User: The target is a DUF1310 family protein from Streptococcus: MKLFLWILVGFLFFNSLSDRKKVKQLQARVKKLQKTTKGENQMSVLLKELIGSKAKIRFDEEFSIAYEYTILAVDEEWVKISRELANGEIETKLVRVDNIIDLSF

The starting design is an antibody Fv: VH: EVQLVQSGAEVKKPGESLKISCKGSGYGLTGLIIGWVRQMPGKGLEWMGFIDVQESVTEYSPSFQGQVTISADKSITTAYLQWSSLKASDTAMYYCARINRKRTGALDSWGQGTLVTVSS VL: DIVMTQTPLSSPVTLGQPASISCRSSQSFLFSKSRRYFSWLQQRPGQPPRLLIYEASNRASGVPDRFSGSGAGTDFTLKISRVEAEDVGVYYCMQTLNEPYTFGGGTKVEIK

Predicted complex (target, then binder):
């Protein structure tokens, strides 16, 4: 009874999110807690080393694609990024570091 | 609604190059994402990869990475699938399909297919 | 890679009778809404595939209500309540949960 109830509660806790996003959010939260236990957010440290460089970044979305961004500024919680859209406009945005689920450079 | 029209059937020899096309038209072309699917004769469907036509961002299935090139020309809303050197084993029907982002990647519009025959 | 295993491989059905097609995934769709990344396609003879069911249970535009999808976890089912001659073809399940996207091996529905 208790084990079945805990499985059901865990399932209901995530029912308002897409299952793909919930799996990715859980993985990111576990990774963030592990980093906090070590006393440093390794994603932020890596992103700071990439300031001025381009990286392919995938965010936590319903259906996500990795796009290439230039990294402009980074702190412990936020990253400022830009990319030139195909229409020539510059998209600039400030995004939480813990919304990044995949990074390649 | 999005309609996808593919280029015509091709008969080729091993070692030749080929570029086939998939042109989108209709409503809802903003943010068009085209996937490519292979169907070998008498076989099922195989995922090859996709392209964001507007942004020219591609992803490949590992089985097809380095084997084909997926590209696009956003000015004519067209995706391409390209081989630099065809093999007999490339003989298949090739479909393009729209990935619907709001339907979690469902393939809700399909081209008519392009039959590629590679024989000596 | 997520392996999608369809059964049966062939389903000969008497006209007007029901048909049921199963798809089993090698990876569980346990989290709420993960079944949103599950779809069904129909390929009639000599035609391209078309979307029948998206998000496991929603009928695509123009799909008759005799088609229904259900399932969660590892087991998904497509049902045709009353098979018509136009339903002949091969049916594929598809997942877009993880790359590479994968299809089931197909189930051929035919009139006997």
């Amino acid at each position: 009874m208790k084990l079945f109830l805990w499985i059901l509660v865990g399932f209901l806790f995530f029912n308002s999110l897409s299952d793909r996003k919930k799996v990715k959010q859980l993985q990111a939260r576990v990774k963030k807690l592990q980093k906090t236990t070590k006393g440093e957010n390794q994603m932020s440290v890596l992103l700071k080393e990439l300031i001025g460089s381009k990286a392919k970044i995938r965010f936590d979305e319903e259906f996500s694609i990795a796009y290439e961004y230039t990294i402009l500024a980074v702190d412990e919680e936020w990253v400022k990024i830009s990319r030139e859209l195909a229409n020539g406009e510059i998209e600039t945005k400030l995004v939480r570091v813990d919304n990044i689920i995949d990074l390649s450079f | 609604e999005v309609q996808l029209v593919q280029s015509g059937a091709e008969v080729k020899k091993p070692g030749e190059s080929l570029k086939i096309s998939c042109k989108g038209s209709g409503y809802g072309l903003t943010g068009l994402i085209i996937g490519w699917v292979r169907q070998m004769p008498g076989k099922g469907l195989e995922w090859m990869g996709f392209i964001d036509v507007q942004e020219s961002v591609t992803e490949y299935s590992p089985s097809f990475q380095g084997q084909v090139t997926i590209s696009a020309d956003k000015s004519i809303t067209t995706a391409y699938l390209q081989w630099s050197s065809l093999k007999a084993s490339d003989t298949a029907m090739y479909y393009c399909a729209r990935i619907n982002r709001k339907r979690t990647g469902a393939l809700d519009s399909w081209g008519q297919g392009t039959l590629v025959t590679v024989s000596s | 890679d997520i392996v999608m295993t369809q059964t049966p491989l062939s389903s000969p059905v008497t006209l007007g009778q029901p048909a049921s097609i199963s798809c089993r995934s090698s990876q569980s769709f346990l989290f709420s809404k993960s079944r949103r990344y599950f779809s069904w396609l129909q390929q009639r003879p000599g035609q391209p595939p078309r979307l029948l069911i998206y998000e496991a249970s929603n009928r695509a535009s123009g799909v008759p209500d005799r088609f229904s999808g259900s399932g969660a976890g590892t087991d998904f089912t497509l049902k045709i309540s009353r098979v018509e001659a136009e339903d002949v073809g091969v049916y594929y399940c598809m997942q877009t949960l993880n790359e590479p996207y994968t299809f089931g091996g197909g189930t051929k529905v035919e009139i006997k």

How does it sit on the target?

Advisor: All structures and binding effects described here are computed, not measured. Numbering runs sequentially along each chain, and residues without a VH or VL label belong to the target.

The antibody gathers around the stretch from Glu62 to Tyr67. VH Ile99, VH Arg101 and VL Tyr101 surround Phe63, while VH Ile33 and VH Phe50 cover Ile65. VH Asp52 hydrogen-bonds to Tyr67, and salt bridges join VH Glu55 to Arg83 and VL Arg36 to Glu62.

User: What happens on changing VH glycine 105 to leucine, VL serine 34 to aspartate and VL tyrosine 101 to alanine?

Advisor: VH Gly105 grazes Phe63, VL Tyr101 rests against it, and VL Ser34 has no steady partner. Predicted binding is reduced, and no reliable pose emerges. Crowding or lost packing around Phe63 could be responsible, but the three changes cannot be separated.

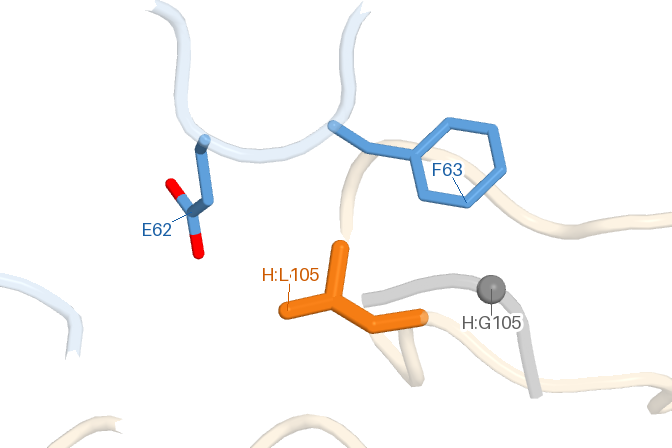
VH glycine 105 to leucine, with the old side chain gray, the new one orange, and target Glu62 and Phe63 blue. Each close-up shows one of several predicted models, with close polar atoms joined by dashes; only those that persist from model to model count as bonds in the text.

User: And VH threonine 104 to tyrosine?

Advisor: The threonine, in CDR-H3, lies against Glu62. This mutant comes out far ahead in the prediction and becomes the current lead. Tyrosine also meets Glu62, but the pose shifts: VH Ile33 and VH Phe50 reach Phe63, and VL Tyr37 bonds to the Glu61 backbone. The broad ring may seat the target loop better, outweighing the loss of the VL Arg36 salt bridge.

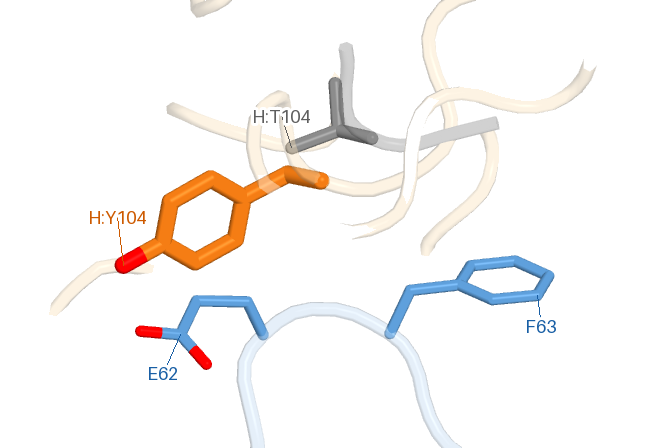
VH threonine 104 to tyrosine, with target Glu62 and Phe63.

User: What about VH glutamine 54 to isoleucine?

Advisor: This CDR-H2 glutamine only brushes Ala86. Predicted binding is essentially unchanged, so the lead stays. Isoleucine is just as peripheral, which may explain the tolerance, although a shifted pose adds contacts for VH Arg101 and separates VH Ile33 from Phe63.

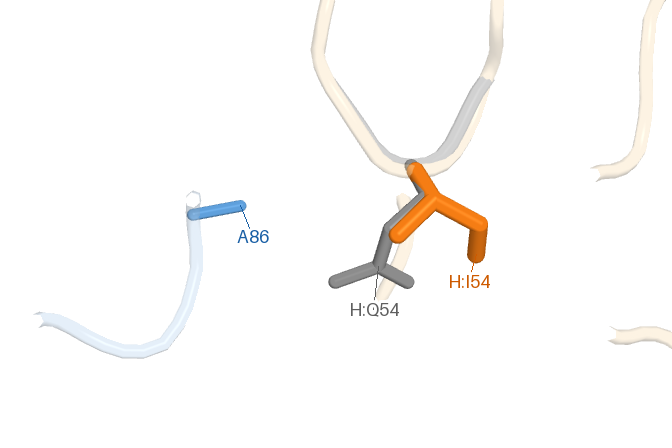
VH glutamine 54 to isoleucine, with target Ala86.

User: How does VH tyrosine 104 to isoleucine fare?

Advisor: The tyrosine leans on Glu62. Predicted affinity is much lower without it. Isoleucine only skims the target, the pose moves, and VL Tyr37 loses its bonds to the Glu61 and Glu62 backbone. Hydrophobicity alone apparently cannot replace the ring.

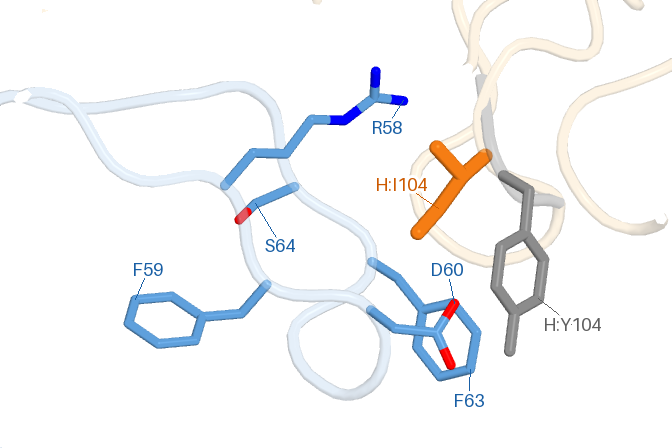
VH tyrosine 104 to isoleucine, with target Arg58, Asp60, Phe63 and Ser64.

User: What of VH glutamate 59 to valine, VH arginine 101 to lysine and VL tyrosine 101 to tryptophan together?

Advisor: In the current lead, VH Glu59 pairs with Arg58, VH Arg101 hydrogen-bonds to Tyr67, and VL Tyr101 touches Phe63. The mutant falls far behind in the prediction, with no dependable pose. A lost charge, a shorter donor or a bulkier ring could each contribute.

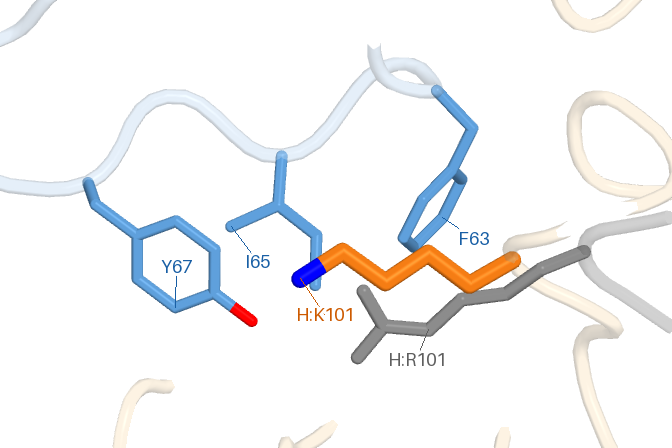
VH arginine 101 to lysine, with target Phe63, Ile65 and Tyr67.

User: And VH glutamate 55 to glycine?

Advisor: This CDR-H2 glutamate lies against Tyr67, forms a salt bridge with Arg83 and hydrogen-bonds to the Ala86 backbone. Predicted binding is sharply reduced. The antibody cannot be placed with confidence, probably because glycine has no side chain to supply that anchor.

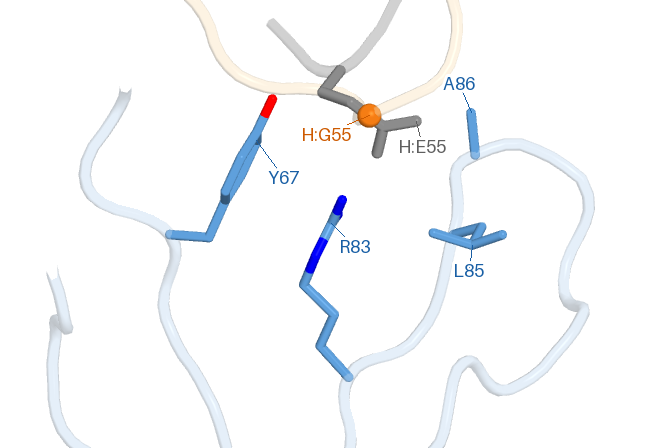
VH glutamate 55 to glycine, with target Tyr67, Arg83 and Ala86.

User: What does VH valine 57 to tryptophan do?

Advisor: The valine, also in CDR-H2, touches Tyr67. Predicted affinity is lower. Tryptophan spreads over Lys56, Ile65, Tyr67 and Glu68, but the pose shifts, breaking the hydrogen bonds from VH Arg101 to Tyr67 and from VL Tyr37 to Glu62. Its bulk seems to disturb more than the new contacts repay.

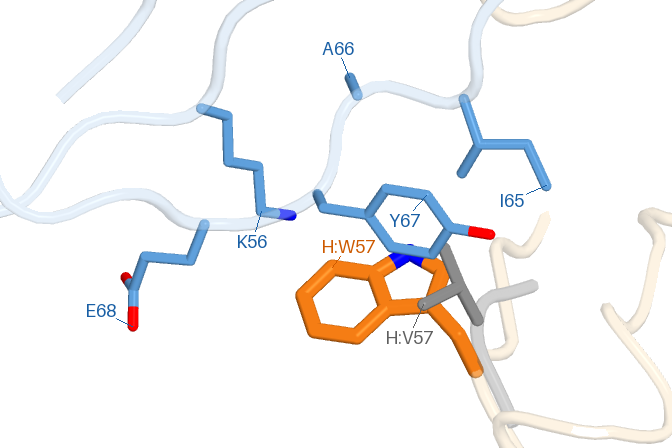
VH valine 57 to tryptophan, with target Lys56, Ile65, Tyr67 and Glu68.

User: How about VL tyrosine 37 to phenylalanine?

Advisor: This CDR-L1 tyrosine rests on Glu62 and hydrogen-bonds to the backbone of Glu61 and Glu62. The mutant comes out behind in the prediction. In a shifted pose, phenylalanine meets the target's Ile101 instead, suggesting that the missing hydroxyl matters for holding the loop.

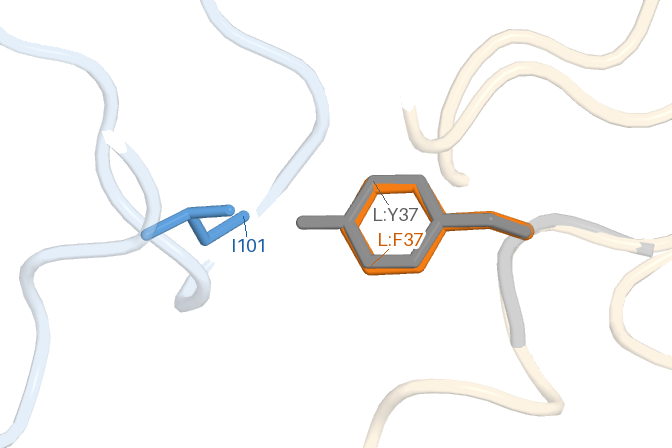
VL tyrosine 37 to phenylalanine, with target Ile101.

User: And VL tyrosine 37 to histidine?

Advisor: The same backbone bonds to Glu61 and Glu62 are at stake. Predicted binding is about level, and the lead keeps tyrosine. Histidine retains the bond to Glu62, so another hydrogen-bond donor appears able to stand in.

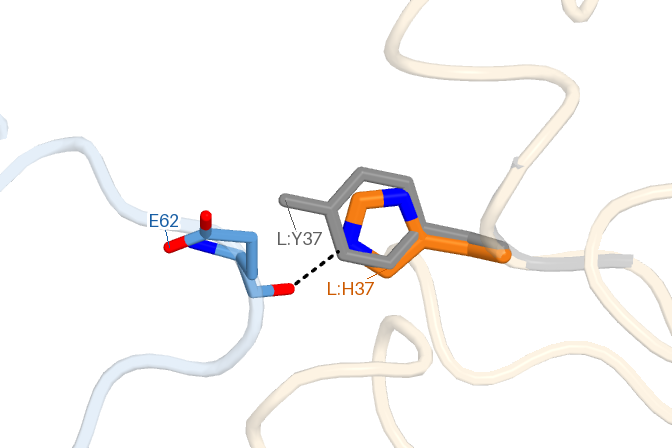
VL tyrosine 37 to histidine, with target Glu62.

User: And VL tyrosine 37 to arginine?

Advisor: Again the change replaces tyrosine's hold on Glu61 and Glu62. Predicted affinity is higher, making this the current lead. Arginine keeps both backbone bonds, while VH Glu59 gains one to Ala66, and VH Arg101 gains one to Phe63 and touches Ile65. A flexible, positively charged donor plausibly suits this acidic loop.

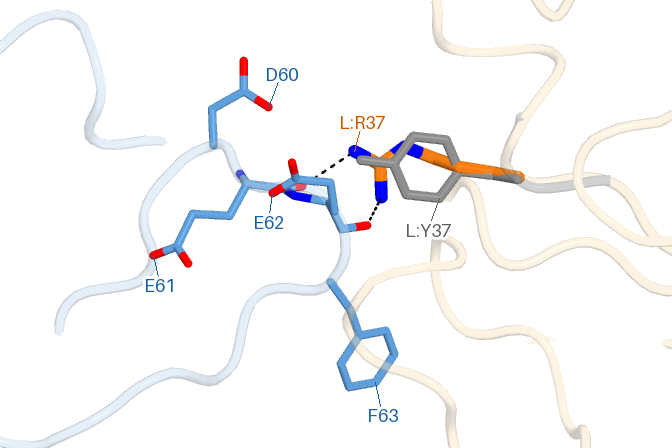
VL tyrosine 37 to arginine, with target Asp60, Glu61, Glu62 and Phe63.

User: What happens with VH glutamate 55 to tryptophan?

Advisor: The glutamate engages Tyr67, Arg83 and Ala86. The prediction puts this mutant far behind and settles on no convincing pose. Since a large ring fares poorly, as glycine does, the carboxylate is probably what counts.

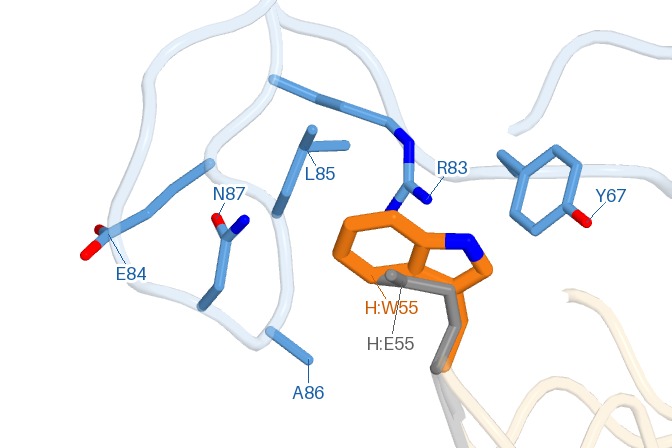
VH glutamate 55 to tryptophan, with target Tyr67, Arg83, Leu85 and Ala86.

User: What about combining VH isoleucine 33 to valine, VH phenylalanine 50 to leucine and VL tyrosine 101 to leucine?

Advisor: All three touch Phe63, and the VH pair also touch Ile65. Predicted binding is improved, and all three changes enter the current lead. VH Val33 keeps only Ile65, both leucines keep their predecessors' partners, and VL Thr96 and VH Glu59 now reach Phe63 and Ile65, respectively. Smaller hydrophobic side chains may let the loop nestle closer, though no single change can take the credit.

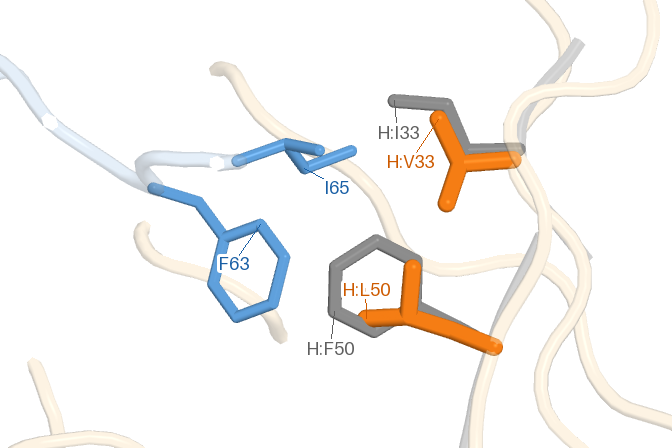
VH phenylalanine 50 to leucine and VH isoleucine 33 to valine, with target Phe63 and Ile65.

User: How does VH aspartate 52 to threonine fare?

Advisor: The aspartate sits against Tyr67 and hydrogen-bonds to it. Predicted affinity is far lower. Threonine hardly reaches Ile65 or Tyr67, VH Leu50 leaves Ile65, and VH Glu55 loses its bonds to Arg83 and Ala86. The aspartate may therefore help position its CDR-H2 neighbours.

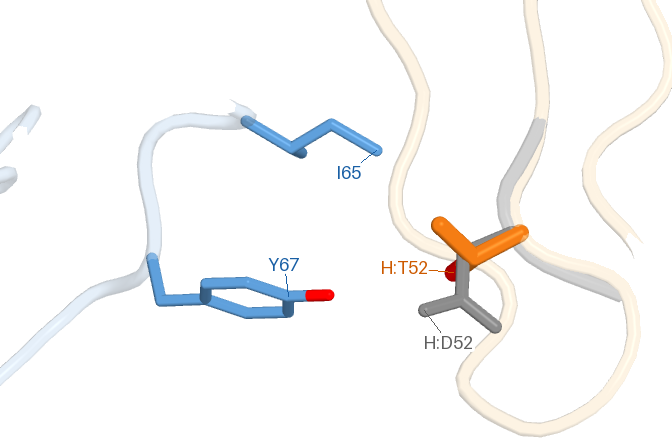
VH aspartate 52 to threonine, with target Ile65 and Tyr67.

User: And VL glutamate 99 to isoleucine?

Advisor: This CDR-L3 glutamate forms a salt bridge with Arg58 but lies near the negative Asp102. Predicted binding is roughly unchanged, so the lead stands. Isoleucine only grazes Arg58 and Phe63, and losing an attraction and a repulsion together may cancel out.

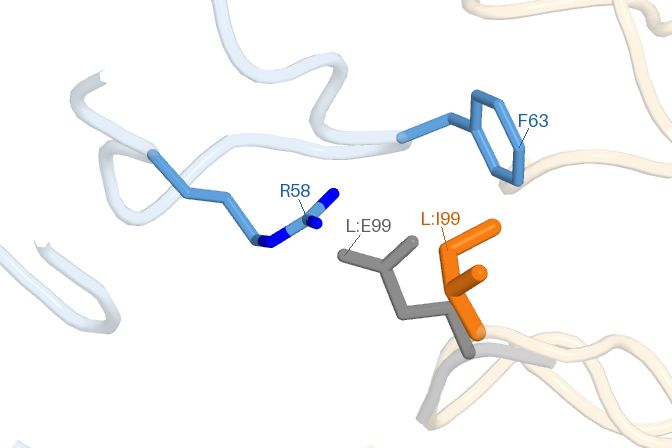
VL glutamate 99 to isoleucine, with target Arg58 and Phe63.

User: What does VH leucine 50 to threonine do?

Advisor: The leucine covers Phe63 and Ile65. The mutant comes out about even in the prediction and is not carried forward. Threonine makes only glancing contact with Phe63, so the contacts do not explain the tolerance.

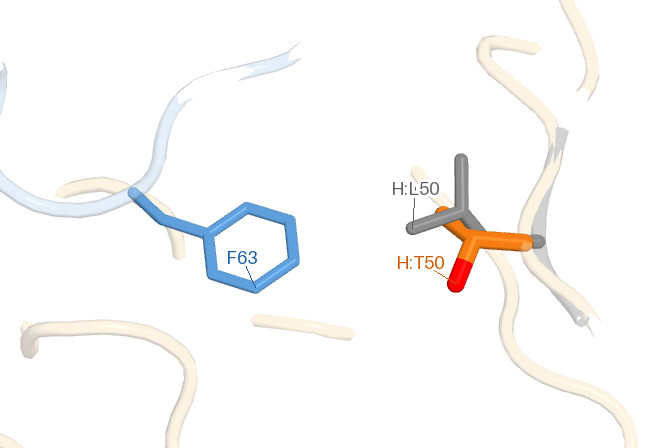
VH leucine 50 to threonine, with target Phe63.

User: What of VH glutamate 55 to tryptophan, VH tyrosine 104 to asparagine and VL glutamate 99 to histidine together?

Advisor: VH Glu55 holds Tyr67, Arg83 and Ala86, VH Tyr104 rests on Glu62, and VL Glu99 pairs with Arg58. Predicted binding is greatly reduced. Tryptophan meets Leu85, asparagine stays on Glu62, and histidine contacts Arg58, Phe63 and Ser64, while framework VH Lys74 loses its bond to Ala86. The tryptophan is a likely contributor, given its effect alone, but the others may add to the loss.

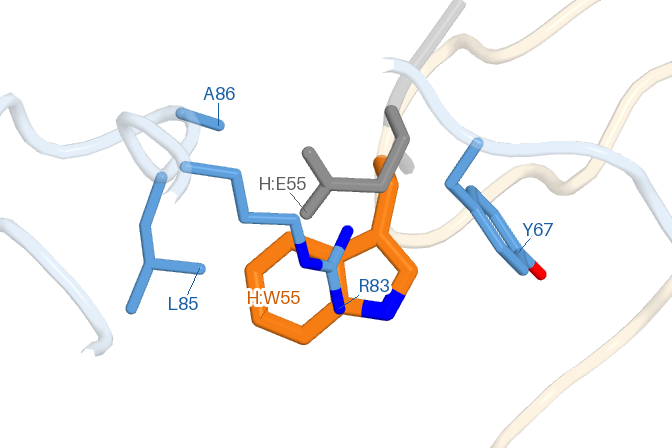
VH glutamate 55 to tryptophan, with target Tyr67, Arg83, Leu85 and Ala86.

User: And VH glycine 105 to alanine?

Advisor: This CDR-H3 glycine scarcely meets Phe63. Predicted affinity is lower with alanine. It and VH Val33 now press on Phe63, but VH Arg101 loses its Glu61 salt bridge, its bond to the Phe63 backbone and its contact with Ile65. Even a methyl group seems to crowd the arginine out of place.

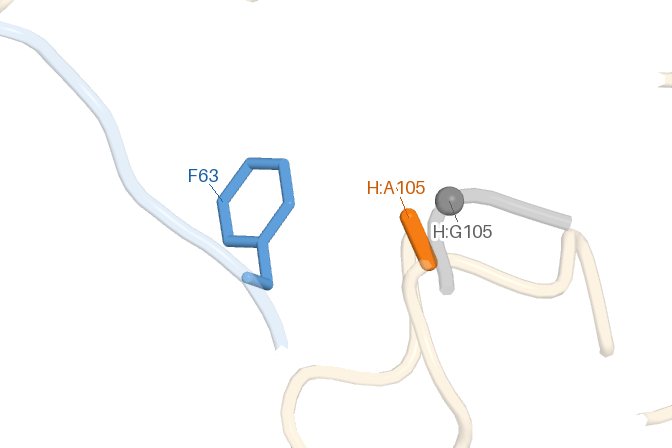
VH glycine 105 to alanine, with target Phe63.

User: Which design ranks highest overall?

Advisor: The current lead, which comes out far ahead of the start in the prediction and has a confidently modelled interface. It carries VH Val33, VH Leu50, VH Tyr104, VL Arg37 and VL Leu101.

Its sequence is: VH: EVQLVQSGAEVKKPGESLKISCKGSGYGLTGLVIGWVRQMPGKGLEWMGLIDVQESVTEYSPSFQGQVTISADKSITTAYLQWSSLKASDTAMYYCARINRKRYGALDSWGQGTLVTVSS VL: DIVMTQTPLSSPVTLGQPASISCRSSQSFLFSKSRRRFSWLQQRPGQPPRLLIYEASNRASGVPDRFSGSGAGTDFTLKISRVEAEDVGVYYCMQTLNEPLTFGGGTKVEIK

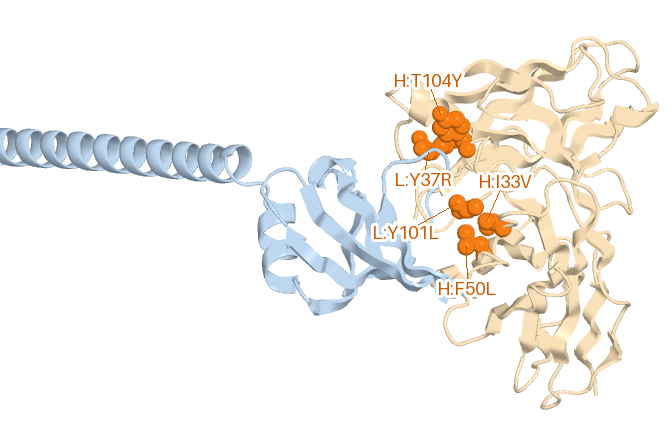
The whole complex, with the target pale blue, the binder pale orange and side chains that differ from the start as orange spheres.

User: What does this target want from a binder?

Advisor: The predictions favor a hydrophobic cradle for Phe63 and Ile65, with polar anchors on either side. VH Val33, VH Leu50, VH Ile99 and VL Leu101 line the cradle, though VH position 50 also accepts threonine. At the acidic Glu61 and Glu62, they favor a tyrosine ring at VH 104 and a hydrogen-bond donor, preferably arginine, at VL 37, with VH Arg101 free to reach along the loop. On the other side, they favor VH Asp52 for Tyr67 and VH Glu55 for Arg83 and Ala86.

VH 54 and VL 99 tolerate isoleucine. The predictions argue against replacing either acidic anchor, removing the donor at VL 37, placing a bulky ring at VH 57 or adding a side chain at VH 105, since extra packing can come at the cost of established polar contacts.